The binder covers an exposed β-strand of a DUF3168 domain-containing protein from Escherichia coli, together with a hydrophobic patch where that strand meets a helix.

The target sequence is: MVSDTASDVLDGQAESRITVQIDVWATVPDDADNIREQALDAVRKLAPSVISKTQGYDPDSRLSRATLEFQVIA

The starting binder is a nanobody of 125 residues: DVQLVESGGGLVQPGGSLRLSCAASGRTLSILLTGWFRQAPGKAREFVVAINFLGLINDAVSLEGRFTISRDNAKNTVYLQINSLRPEDTAVYYCASGSRVVLGKILREPFFAYWGQGTLVTVSS

Co-folded model of the target and the binder:
């Protein structure tokens, strides 16, 4: 069930909210993406919010990046 | 805020073993990157090993697998097992934690926002 309750968080939420960023680097973009999806599956049990996925490439290291960013209340 | 407290340091003989502990308060280590650094006298602090929330481990290749990290989520504690101790392992060992998890790249100090005070390990011949 997608919870609208998480999207309705009110002003005055506890100050313990933290942002977690997971960066996955691999030589092949699909490998980075697959590992990020495994990380997302593991993260779902933490009741994350504000989930964001981005991608990138670093020409200096020749590595592809897949990033997962989310918030949890600690 | 996270407080990290290292323990278990002390004097050991070469060839011996030691287990260091890093107990956390304030936030659970299960969602964080947690690891160990060390600083020998007169040297820069260097990365030893880290574990992320997926249980994946990054370690320094130069340490030849003598350093093993593990985590006990129920106790909110991370351990460093050091085997086959050598005099060059003499250092202050620091526990560190951060909310940035990096896979497939070498971990560096800026990825760790929270640091303990350190525990001294002395390996005497």
């Amino acid at each position: 069930m997608v919870s609208d309750t998480a999207s309705d968080v009110l002003d005055g939420q506890a100050e313990s909210r933290i942002t977690v960023q997971i960066d996955v680097w691999a030589t092949v973009p699909d490998d980075a993406d697959n590992i990020r999806e495994q990380a997302l599956d593991a993260v779902r049990k933490l009741a994350p919010s504000v989930i964001s996925k981005t991608q990138g490439y670093d020409p200096d290291s020749r590595l592809s990046r897949a990033t997962l960013e989310f918030q949890v209340i600690a | 805020d996270v407080q990290l407290v290292e323990s278990g340091g002390g004097l050991v003989q070469p060839g011996g073993s030691l287990r260091l502990s890093c107990a956390a308060s304030g936030r659970t280590l299960s969602i964080l990157l947690t690891g160990w650094f060390r600083q020998a006298p007169g040297k820069a602090r260097e990365f030893v090993v880290a574990i992320n929330f997926l249980g994946l481990i990054n370690d320094a290749v130069s340490l030849e697998g003598r350093f093993t990290i593990s985590r006990d989520n129920a106790k909110n504690t991370v351990y460093l097992q050091i085997n086959s101790l050598r005099p060059e392992d003499t250092a202050v060992y620091y526990c560190a934690s951060g909310s940035r998890v990096v896979l497939g790249k070498i971990l560096r100090e800026p990825f760790f926002a929270y640091w303990g005070q350190g525990t001294l390990v002395t390996v005497s011949s």

Numbering is sequential along each chain and follows no antibody scheme. In CDR3, binder residues S99, V101 and L103 pair with the target strand through backbone hydrogen bonds to Q21, D23 and W25, while R100 and K105 form salt bridges with target D23 and D58. Binder I31 in CDR1, and F53 and L54 in CDR2, lie on the hydrophobic patch.

All structures here are computed, and each mutation's effect is inferred from the predicted interface rather than measured. Each step mutates the best design so far, called the template.

## Step 1: F53L

Binder F53 rests on target I22 and V43, between strand and helix. F53L is of interest because it is predicted to improve binding, and it enters the template. Leucine keeps both contacts, suggesting that a smaller, more flexible hydrophobic group fits this junction more easily than a ring.

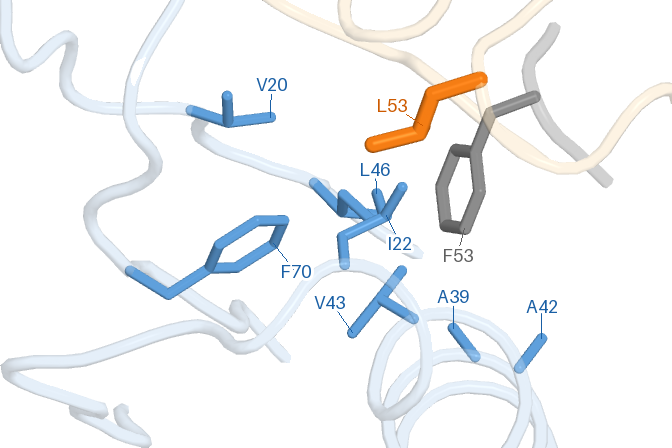
F53L is shown near target I22 and V43, with the old side chain gray, the new one orange and target residues blue. These views use one predicted model apiece and draw its polar contacts as dashes; the discussion ignores those that don't recur across predictions.

## Step 2: I31F

In CDR1, I31 contacts target L46 and A74. With I31F, predicted affinity falls, and isoleucine stays. The variant cannot be placed reliably, so crowding by the ring is only a conjecture.

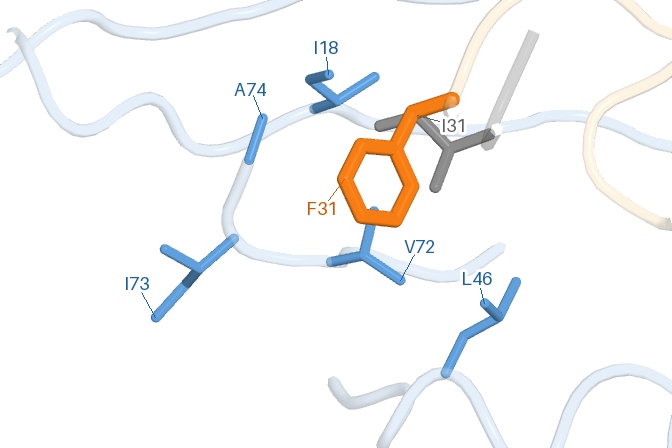
I31F is shown with target I18, L46 and A74.

## Step 3: G104T

G104 in CDR3 only grazes target W25. Comparing G104T with the template for predicted binding gives the template a large advantage. The variant's pose is uncertain, but a β-branched residue may resist a loop conformation that glycine allows.

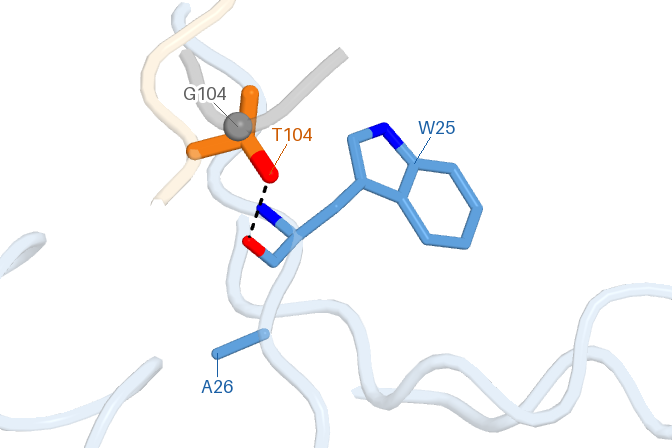
G104T is shown beside target W25 and A26.

## Step 4: L103E

L103 in CDR3 lies against target V24, its backbone bonded to D23 and W25. Following L103E, computed affinity decreases sharply relative to the template, which is kept. No dependable pose emerges; the likely cost is burying a charge against a nonpolar surface.

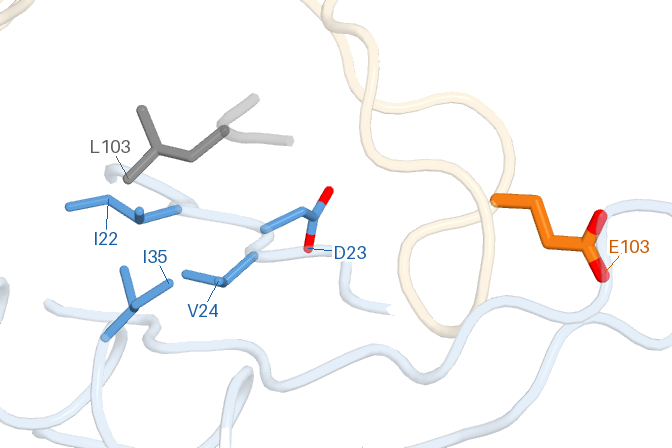
L103E, laid onto the earlier design's pose, is shown near target V24 and I35.

## Step 5: S99R

S99 in CDR3 pairs with the backbone of target Q21. The S99R variant is predicted to bind about as well, and the template is unchanged. Arginine preserves the pairing and adds contacts with target I18 and T19, so the backbone probably matters more here than the side chain.

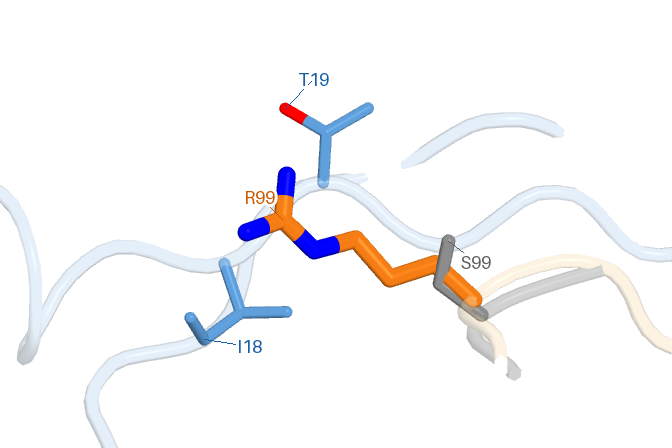
S99R is shown with target I18 and T19.

## Step 6: L53S

L53S replaces the CDR2 leucine that touches target I22 and V43. The prediction is greatly reduced binding, and leucine remains. The variant's placement is uncertain, but a small polar residue would presumably leave this hydrophobic junction poorly covered.

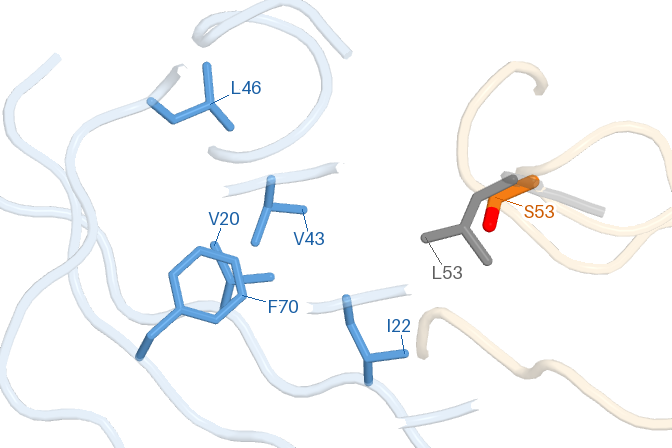
L53S is shown among target V20, I22, V43 and L46.

## Step 7: L103I

Binder L103 contacts target V24 between its backbone partners D23 and W25. L103I merits attention because it improves modelled binding, and it is carried forward. Isoleucine has the same partners in this model, so the contacts do not explain the gain. It may combine enough hydrophobic reach with the β-branching that favors an extended strand.

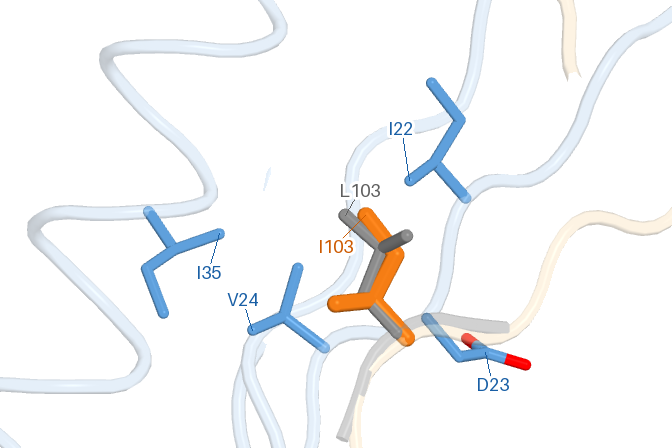
L103I is shown with target I22, D23, V24 and I35.

## Step 8: R100F

R100 in CDR3 forms a salt bridge with target D23. With R100F, predicted affinity stays about where it was, and arginine is retained. The ring lies across target Q21 and D23, suggesting that broad packing can compensate for the lost charge pair.

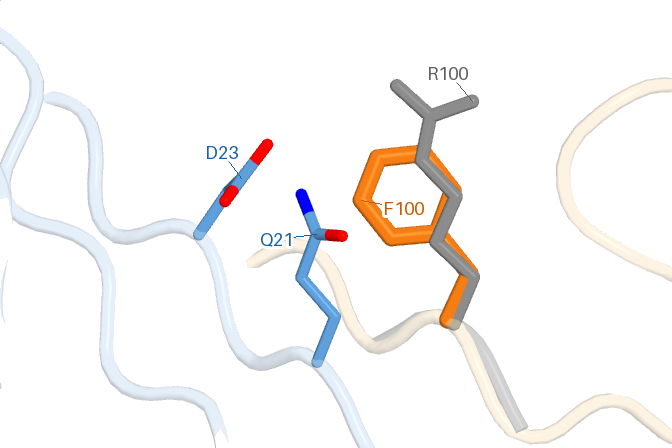
R100F is shown with target Q21 and D23.

## Step 9: I31F with I103 present

Binder I31 now touches target I18 as well as L46 and A74. Between I31F and the template, the predicted advantage goes to the template. Phenylalanine trades target I18 for V72, while binder L53 gains a contact with target V20. These additions apparently do not make up for isoleucine's fit.

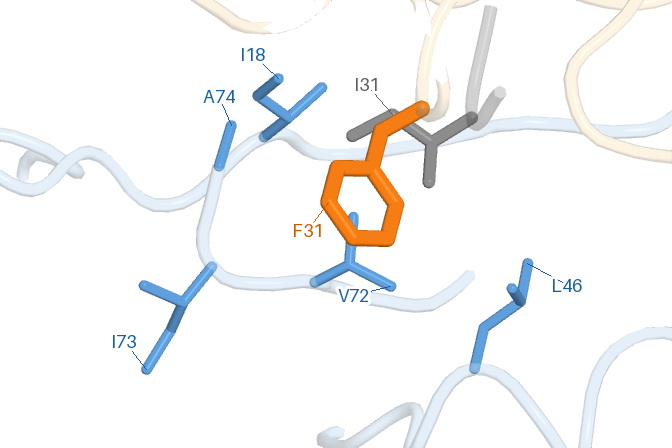
I31F is shown among target I18, L46, V72 and A74.

## Step 10: K105G

In this template, K105 of CDR3 lies against target W25 and L63. Following K105G, computed affinity increases, and glycine joins the template. It makes only marginal contact with W25, so packing cannot account for the gain. The loop may instead benefit from backbone angles that glycine adopts most easily.

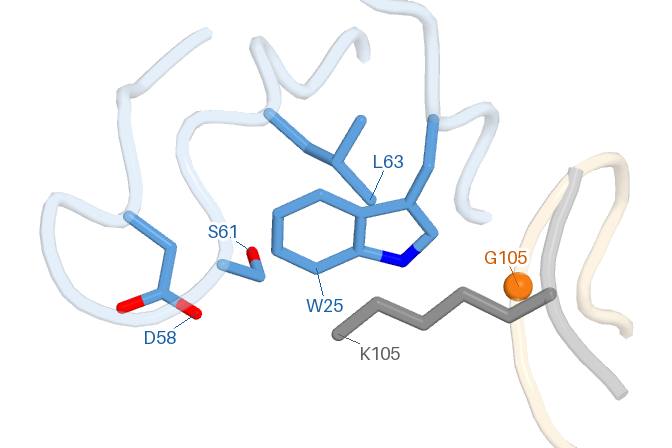
K105G is shown with target W25, D58 and L63.

## Step 11: I31F with G105 present

Binder I31 still contacts target I18, L46 and A74. The I31F variant is predicted to bind worse and is set aside. The ring again gains V72 and loses I18, pointing to a local mismatch in shape that the CDR3 mutations do not relieve.

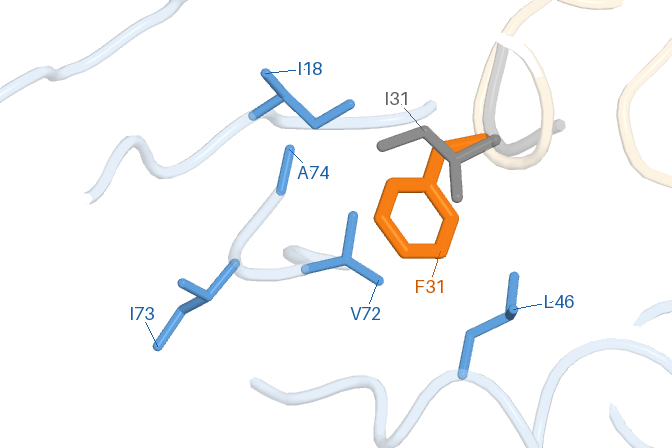
I31F is shown beside target I18, L46, V72 and A74.

## Step 12: I103V

I103V shortens a CDR3 side chain that now reaches both target V24 in the strand and I35 in the helix. The prediction is much weaker binding, so isoleucine stays. Valine keeps the backbone bonds and V24 but loses I35. In CDR1, R27 loses target I18, and I31 loses I18 and A74. β-Branching thus seems insufficient without the length to reach the helix.

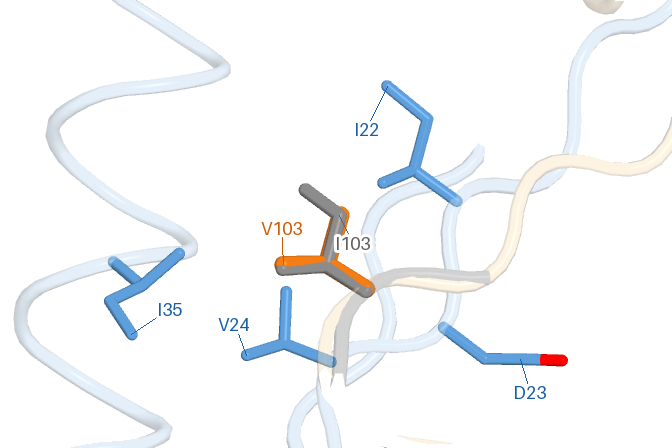
I103V is shown with target V24 and I35.

## Step 13: V101G

V101 in CDR3 covers target I22 and pairs with the backbone of Q21 and D23. V101G is informative because it severely impairs predicted binding, and valine is kept. The hydrogen bonds survive, but the I22 contact disappears. Strand pairing here probably needs a side chain that buries nonpolar surface and stiffens the backbone.

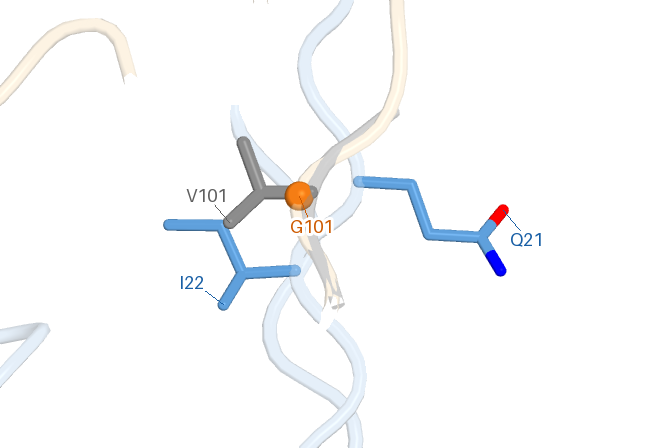
V101G is shown with target Q21 and I22.

## Step 14: I103F

Binder I103 spans target V24 and I35. With I103F, modelled affinity falls steeply, and the template stands. The ring retains V24 and the backbone bonds but touches target I22 in place of I35, and binder R27 loses target A74. The space between strand and helix appears to suit a medium aliphatic group better than a ring.

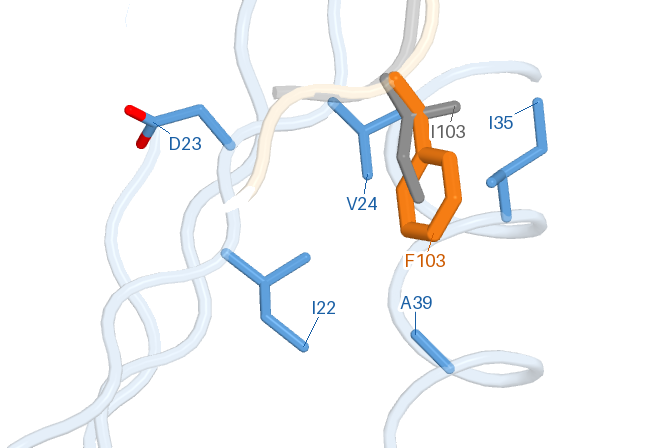
I103F is shown among target I22, V24, I35 and A39.

## Step 15: R100N

Binder R100 pairs its charge with target D23. Set against R100N, the template holds a wide lead in predicted binding. Asparagine loses the salt bridge and merely brushes target Q21, while binder R27 and I31 lose target A74 and L46, respectively. It is probably too short to supply either arginine's charge pairing or phenylalanine's packing.

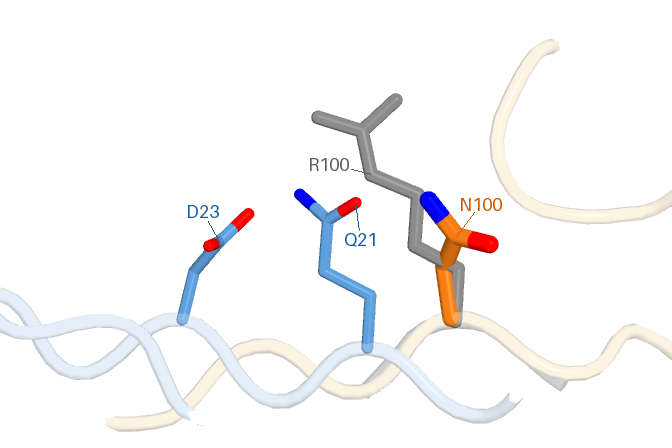
R100N is shown beside target Q21 and D23.

## Step 16: V102Y

V102 in CDR3 makes only glancing contact with target D23 and W25. Following V102Y, computed affinity decreases greatly, and valine remains. Tyrosine presses against D23, and the salt bridge from binder R100 is lost. Binder R27 and I31 both lose target A74, although L53 gains target I22. The ring may displace its arginine neighbor and shift the binder.

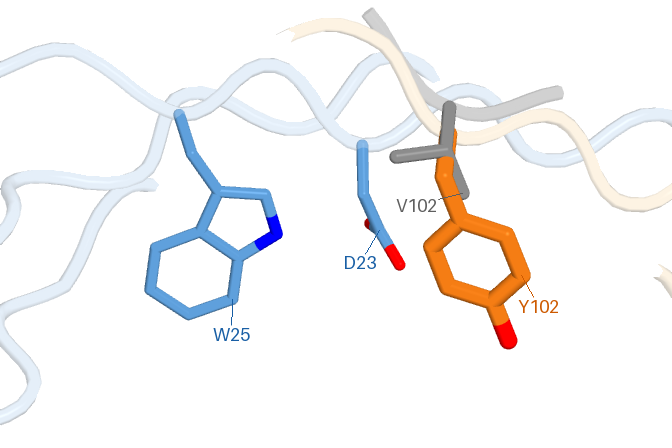
V102Y is shown with target D23 and W25.

## Step 17: I31W

Binder I31 sits among target I18, L46 and A74. The I31W variant is expected to bind far worse and is not adopted. Tryptophan keeps these partners and adds V72, while binder R27 loses A74. Together with I31F, this suggests that the site tolerates bulk poorly, even when it brings extra contacts.

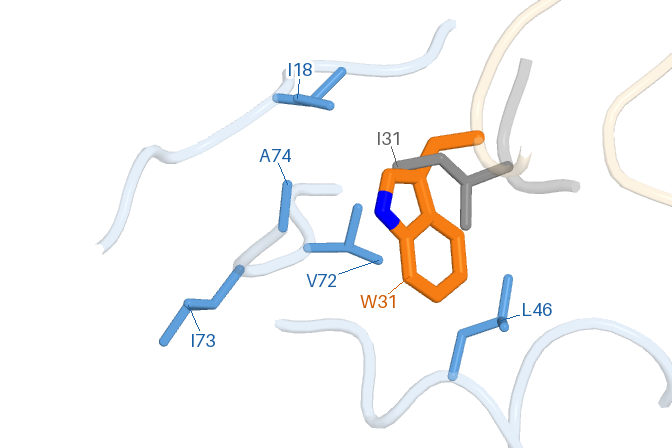
I31W is shown among target I18, L46, V72 and A74.

## Step 18: R100K

R100K keeps the positive charge of the binder residue that pairs with target D23. The prediction is reduced binding, and arginine stays. Lysine only skims target Q21 and D23, forming no salt bridge. Charge alone seems inadequate; the broad, flat group shared by arginine and phenylalanine may be what counts.

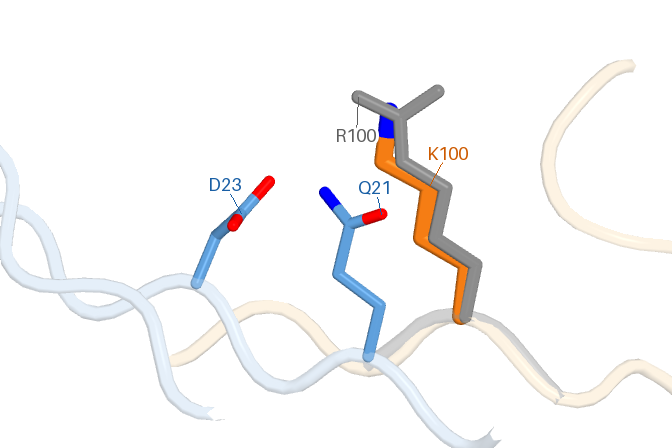
R100K is shown with target Q21 and D23.

## Step 19: G105S

Binder G105 scarcely contacts target W25. G105S deserves note because it strongly impairs predicted binding, and glycine is retained. Serine lies more fully against W25, so lost packing is not the cause. As lysine also fares worse than glycine, a backbone preference is the more plausible explanation.

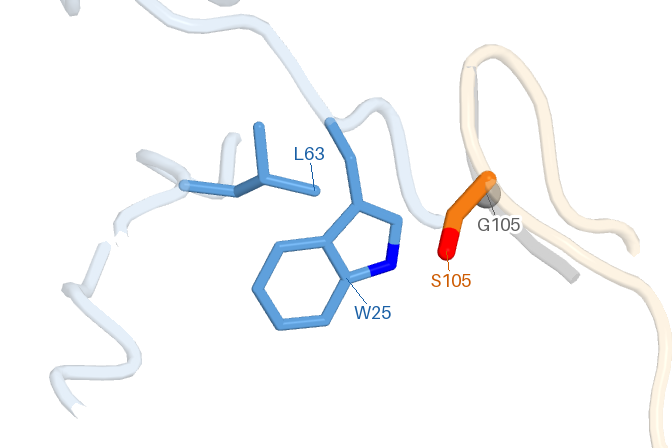
G105S is shown with target W25 and L63.

## The resulting design

The best design carries F53L, L103I and K105G: DVQLVESGGGLVQPGGSLRLSCAASGRTLSILLTGWFRQAPGKAREFVVAINLLGLINDAVSLEGRFTISRDNAKNTVYLQINSLRPEDTAVYYCASGSRVVIGGILREPFFAYWGQGTLVTVSS

It is predicted to bind far better than the starting nanobody, although confidence in its modelled interface is only moderate.

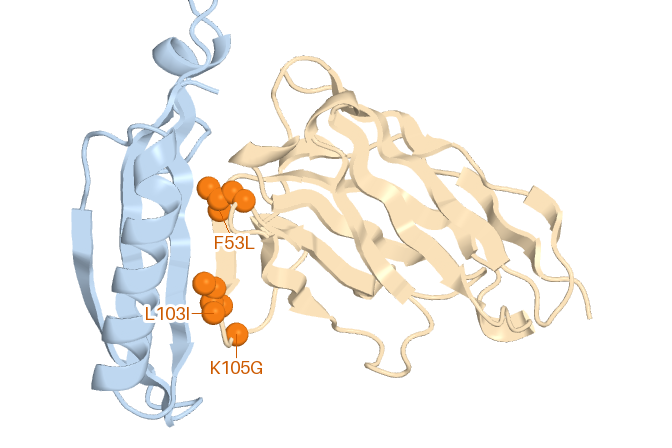
The final complex is shown with the target pale blue, the binder pale orange and the side chains that differ from the start as orange spheres.

## What the target wants from a binder

The predictions favor a CDR3 that pairs with target Q21, D23 and W25 through the backbone of binder positions 99, 101 and 103. Position 99 accepts serine or arginine. Valine at 101 covers target I22, and isoleucine at 103 spans V24 and I35, where shorter, aromatic or acidic replacements fare much worse. Position 100 favors arginine for its salt bridge to target D23, with phenylalanine a comparable alternative and lysine or asparagine poorer ones. Valine is preferred to the bulky tyrosine at 102, and glycine to the alternatives tried at 104 and 105.

On the hydrophobic patch, the predictions favor medium aliphatic side chains over aromatic ones. Binder I31 covers target I18, L46 and A74, supported by R27 on I18 and A74 and by L54 on A39. Leucine is preferred to phenylalanine or serine at 53, although its direct contacts vary between models. Bulk added simply to touch more of this target is best avoided, since none of the enlargements tried improves predicted binding.